The target was a bacterial cupin domain-containing protein.

Target sequence: MRLNSSAIGIGTYQPGWRWSLHVGAMTGKLSERHTGFIISGEMMVRDCSGNEYLIHAGETFEVSENHDAWVVGDTPCVALDFTHFLR

Starting antibody Fv, with heavy (HC) and light (LC) chains each numbered sequentially: VH: QVQLQQSGPRLVRPSQTLSLTCAISGDSISADMVQYSWIRQSPSRGLEWLGRTLLEEDWDDDYAVSVKSRITVNPDTSRNQFTLQLNSVTPEDTALYYCARKELDLNKPPPWKYYWGQGTLVTVSS VL: QSALTQPASVSGSPGQSITISCTGTSSDVGYYDAVSWYQQHPDKAPKVLLYEVSKRPSGVSSRFSGSKSGNTASLTISGLQAEDQADYHCSSLNRDYKEVFGGGTKLTVL

The structures and binding effects described here, however plausible, were predicted rather than measured.

The first variant combined HC D32G, HC E56D, LC Y32W and LC Y97G. HC Asp32 had no steady contact, HC Glu56 formed a salt bridge with target Lys29, and LC Tyr32 rested on target Ser20. LC Tyr97 spread across target Ser20, Gly24, Ala25 and Gly28 through Leu30. The prediction was impaired binding, so the starting antibody remained the working design. No reliable pose emerged to show which change was responsible.

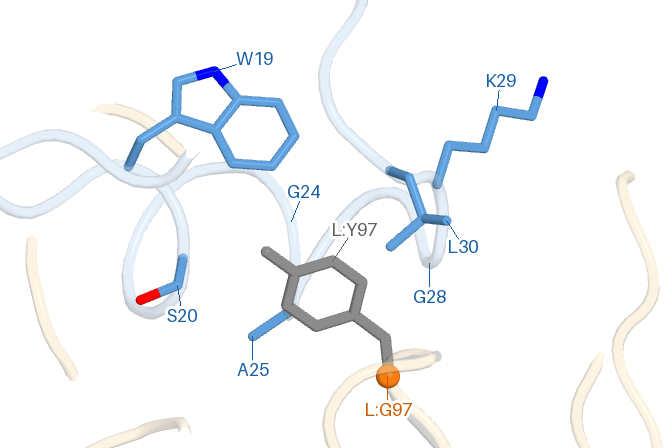
LC Y97G laid onto the earlier pose, with the old side chain gray, the new residue orange, and target residues including Gly24, Ala25 and Lys29 blue. In every panel, a dashed line is a polar contact in that particular model; some don't hold up in repeat predictions, and the text doesn't count them.

LC Y97Q replaced that same broadly packed tyrosine on its own. With this change, binding was expected to weaken. The glutamine reached only target Gly24 and Gly28. Glycines leave the backbone exposed, and a flat ring probably covered that surface better than a flexible polar chain.

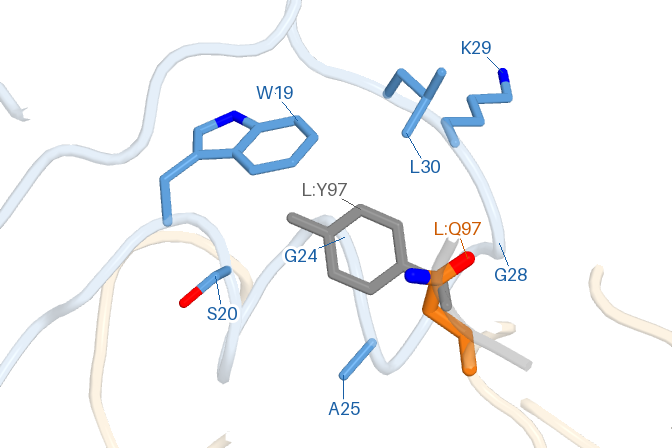
LC Y97Q beside target Ser20, Gly24, Ala25 and Gly28.

HC N107D altered a residue in the third heavy-chain binding loop that had no steady target contact. The computed verdict was favorable, and this became the working design. The aspartate made no steady contact either, suggesting an indirect effect. Elsewhere, HC Leu54, Glu56 and Trp112 gained packing on target Met26, Thr27 and His22, respectively, while losses included the salt bridge from HC Asp60 to target Lys29.

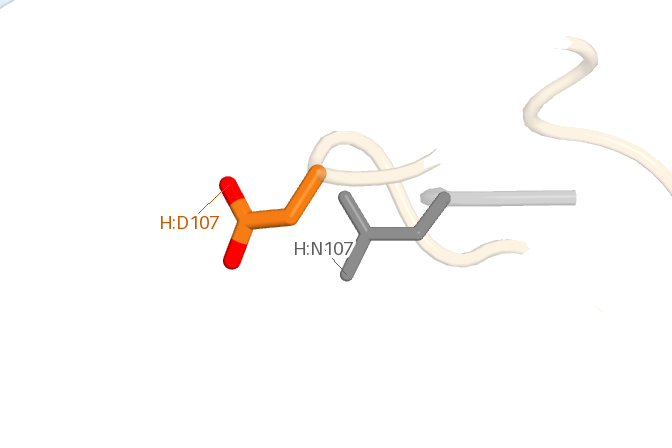
HC N107D, with no target residue close enough to draw.

HC Q35V, HC W112N, LC E52W and LC Y97V came together. HC Gln35 had hydrogen-bonded to the backbone of target Ala25, and HC Trp112 lay against target His22 and Met26. LC Glu52 touched target Leu21 and hydrogen-bonded to His22, while LC Tyr97 covered target Ser20, Gly24 and Ala25. Compared with the working design, the variant showed a large loss of predicted affinity. The pose shifted, both hydrogen bonds disappeared, and HC Asn112 held no steady contact. Any of these losses could have contributed.

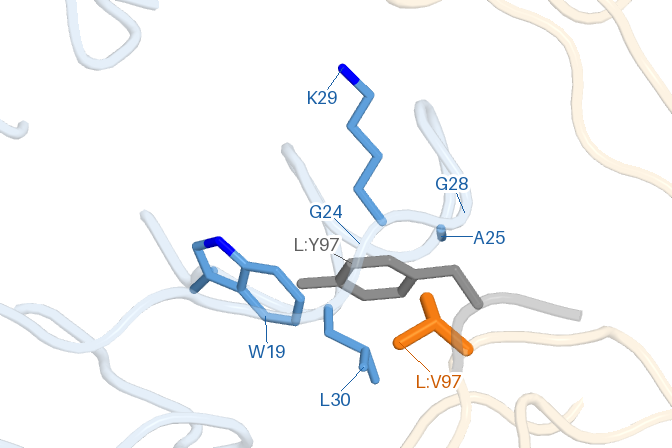
LC Y97V near target Gly24, Gly28, Lys29 and Leu30, with the old binder laid onto the new pose.

HC K108G removed a lysine side chain that had no lasting contact with the target. This variant was modelled as a weaker binder than the working design. The glycine also stayed clear, but HC Trp112 lost its packing on target His22 and Met26, and HC Leu54 left target Met26. Added flexibility may have unsettled the loop in this sequence context.

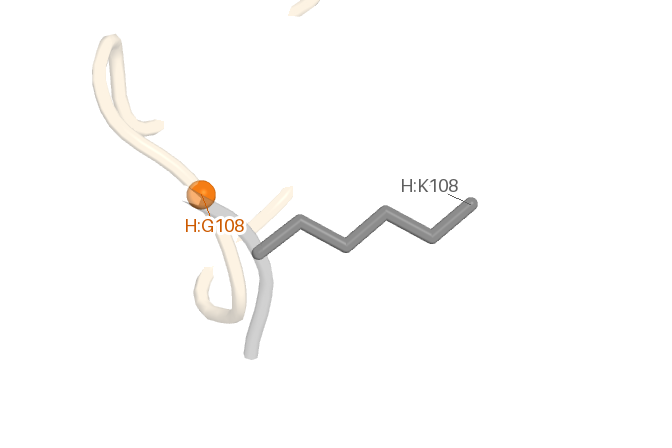
HC K108G, with no target residue within drawing range.

LC Y32W enlarged a ring that lay against target Ser20 and Leu21. After the change, predicted affinity was lower. The tryptophan kept only target Ser20, which LC Tyr97 no longer reached. The bulkier ring probably fitted less well at the start of the target's helix.

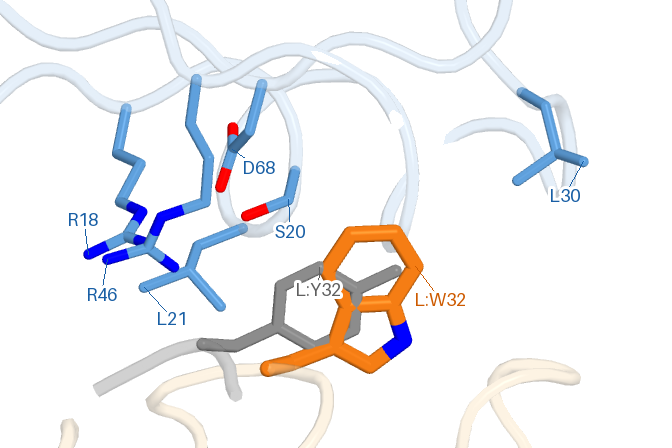
LC Y32W among target Arg18, Ser20, Leu21 and Arg46.

HC V34W replaced a valine that only grazed target Met26. Modelling indicated severely impaired binding and gave no dependable pose. The valine may have supported its own loop in a space too small for tryptophan, although no contacts were available to confirm this.

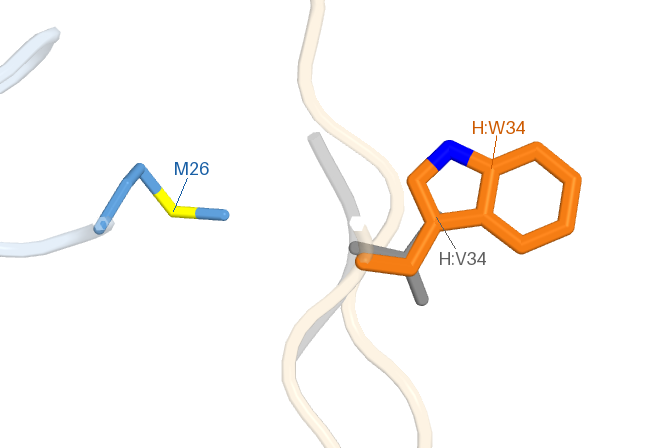
HC V34W beside target Met26.

The next variant carried HC L106I, HC K113F, LC A34F and LC Y97Q. HC Leu106 had leaned on target His22, HC Lys113 had no steady contact, LC Ala34 brushed target Leu21, and LC Tyr97 covered target Ser20, Gly24 and Ala25. With these changes applied, binding was expected to weaken sharply. The antibody could not be placed with confidence. LC Y97Q had already been unfavorable alone, but the other changes' shares were unknown.

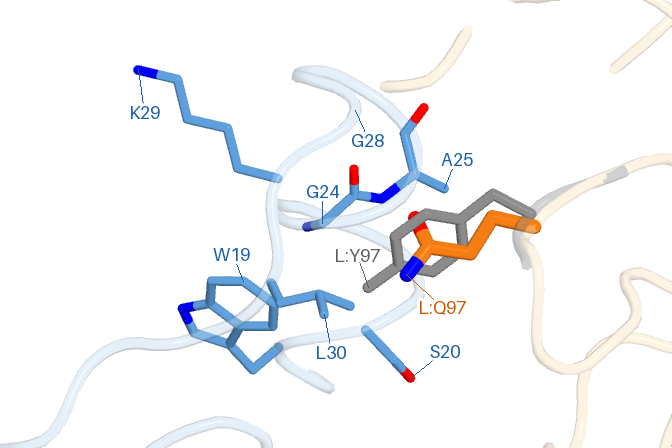
LC Y97Q laid onto the earlier pose, near target Ser20, Gly24 and Ala25.

HC L55Y, HC K108G, HC P111E and LC Y97F were then combined. Of the old residues, only LC Tyr97 had steady contacts, with target Ser20, Gly24 and Ala25. The computed verdict was strongly favorable, and all four changes joined HC N107D in the working design.

LC Phe97 covered target Gly24, Ala25 and Gly28, suggesting that the ring could serve without its hydroxyl. HC Gly108 skimmed target Gln14, while HC Tyr55 and Glu111 made no steady contact. HC Gln35 and Arg52 regained hydrogen bonds to the backbone of target Met26 and Thr27, respectively, and HC Pro110 reached target Gly16, though some packing on Met26 and Thr27 was lost. The third heavy-chain loop may have resettled, but no single change could be credited, and HC K108G had been unfavorable alone.

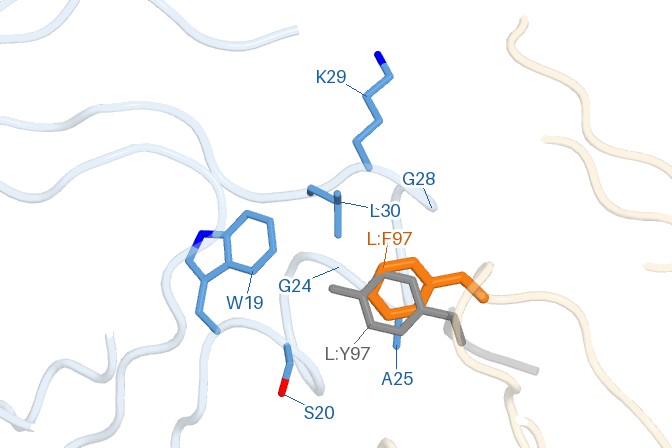
LC Y97F beside target Ser20, Gly24, Ala25 and Gly28.

HC L106F, HC G108R, LC E52S and LC F97R followed as a group. HC Leu106 had touched target His22, and HC Gly108 skimmed target Gln14. LC Glu52 engaged target Leu21 and His22, and LC Phe97 covered target Gly24, Ala25 and Gly28. Relative to the working design, predicted affinity fell steeply, and no trustworthy pose was found. Losing the light chain's ring and its hydrogen-bonding glutamate were possible causes, as was replacing the loop glycine.

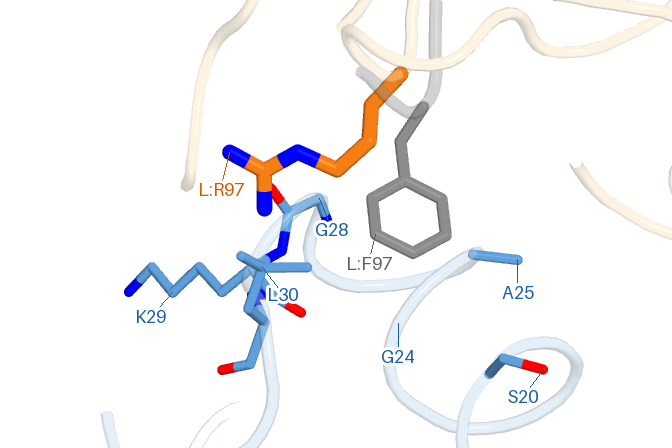
LC F97R laid onto the earlier pose, near target Gly24, Ala25 and Gly28.

HC G108A added a methyl group to the glycine that skimmed target Gln14. The variant was predicted to be a far weaker binder than the working design. The alanine made no steady contact, the pose shifted, and HC Gln35 and Arg52 lost their hydrogen bonds to target Met26 and Thr27, though other contacts formed. Lysine had been preferred earlier, so the loop perhaps needed glycine's backbone freedom only after the accompanying changes.

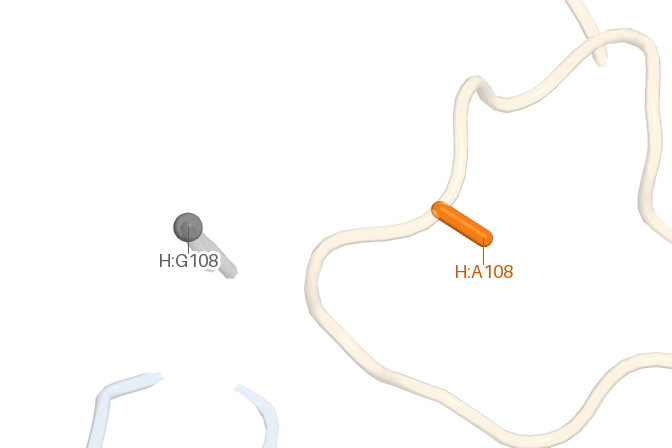
HC G108A, with the old binder laid onto the new pose and no target residue near enough to draw.

HC P110W replaced a proline nestled against target Gly16, Trp17 and His22. Afterward, computed affinity was much lower. The tryptophan kept the same partners and contacts appeared elsewhere, although HC Leu106 left target His22. The contacts alone did not explain so large a drop; proline's rigidity may have helped shape the loop.

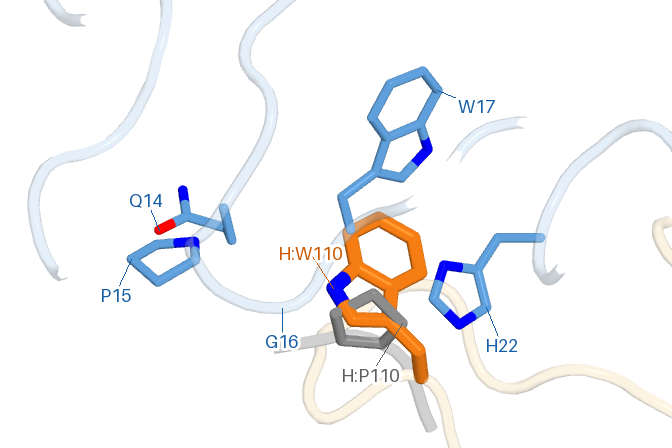
HC P110W beside target Gly16, Trp17 and His22.

Another variant joined HC L54I, HC L106W, LC Y32L and LC E52D. The old residues had rested on target Met26, His22, Ser20 and Leu21, respectively, with LC Glu52 also hydrogen-bonding to target His22. The prediction was impaired binding. HC Ile54 added target Thr27 and HC Trp106 added target Trp17 and Val23, but LC Leu32 scarcely reached target Ser20 and the shorter LC Asp52 lost the hydrogen bond. The light-chain losses may have outweighed the extra packing.

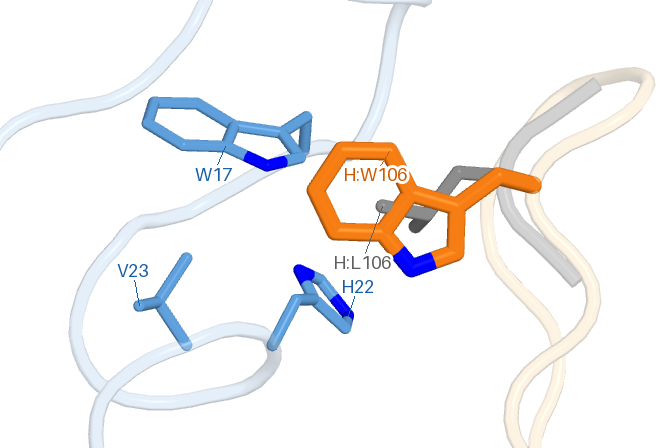
HC L106W beside target Trp17, His22 and Val23.

HC V34I, HC E56Q, HC L106Y and HC P110W were tried together. HC Val34 had grazed target Met26, and HC Glu56 target Thr27 and Lys29. HC Leu106 and Pro110 both met target His22, the proline also touching target Gly16 and Trp17. With these changes, binding was expected to weaken. HC Trp110 extended to target Gln14 and Pro15, but the other new residues made only glancing contact, and LC Glu52 lost its hydrogen bond to target His22. That loss and the missing proline were plausible contributors.

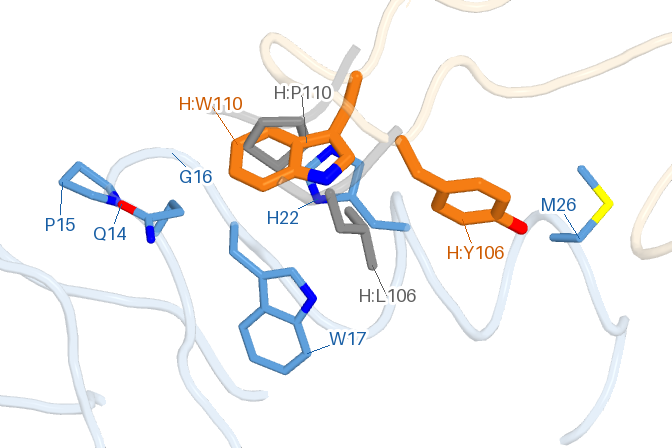
HC P110W and HC L106Y near target Gln14 through Trp17, His22 and Met26.

LC F97Q exchanged the ring over target Gly24, Ala25 and Gly28 for an amide. The computed verdict was unfavorable. The glutamine only brushed target Ser20, Gly24 and Ala25, and HC Gln35 and Arg52 lost their hydrogen bonds to target Met26 and Thr27. As with LC Y97Q, this surface seemed to prefer a ring.

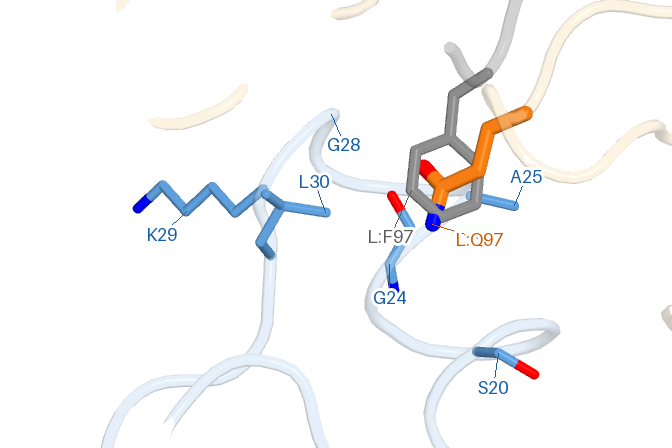
LC F97Q beside target Ser20, Gly24, Ala25 and Gly28.

The best design overall carried HC L55Y, N107D, K108G and P111E with LC Y97F. It had a confidently modelled interface and was predicted to bind far better than the starting antibody.

Its sequence: VH: QVQLQQSGPRLVRPSQTLSLTCAISGDSISADMVQYSWIRQSPSRGLEWLGRTLYEEDWDDDYAVSVKSRITVNPDTSRNQFTLQLNSVTPEDTALYYCARKELDLDGPPEWKYYWGQGTLVTVSS VL: QSALTQPASVSGSPGQSITISCTGTSSDVGYYDAVSWYQQHPDKAPKVLLYEVSKRPSGVSSRFSGSKSGNTASLTISGLQAEDQADYHCSSLNRDFKEVFGGGTKLTVL

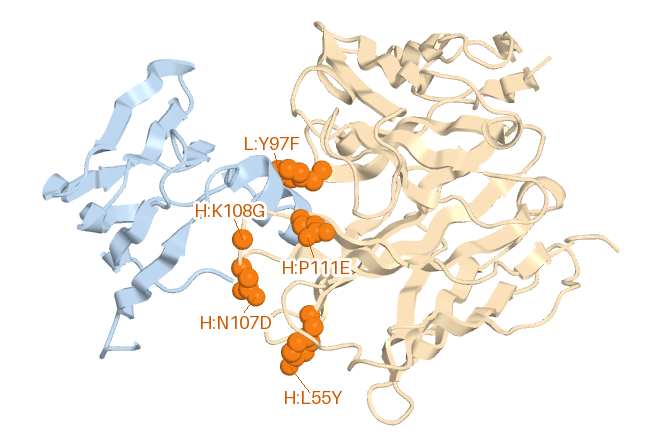
The whole final complex, with the target pale blue, the binder pale orange and side chains that differ from the start as orange spheres.

The predictions favored a binder that gripped the target's helix from Ser20 to Thr27 and the loops flanking it. On the light chain, they favored an aromatic ring at LC 97 over target Gly24, Ala25 and Gly28, and tyrosine at LC 32 against target Ser20. In the best design, HC Gln35 and Arg52 hydrogen-bonded to the helix backbone, and LC Glu52 to target His22. Nonpolar packing came from HC Leu104 and Leu106 on target His22, and from HC Leu54, HC Trp112 and LC Leu93 around target Ala25 and Met26. Those polar and nonpolar positions were never varied singly, so their preferences were less certain.

In the third heavy-chain loop, the predictions favored aspartate at HC 107, proline at HC 110 against target Gly16, Trp17 and His22, and glycine at HC 108 only alongside its companion changes. They argued against glutamine at LC 97, alanine in place of that glycine, and tryptophan at LC 32, HC 34 or HC 110. A larger side chain that touched more of the target was no guarantee of better predicted binding.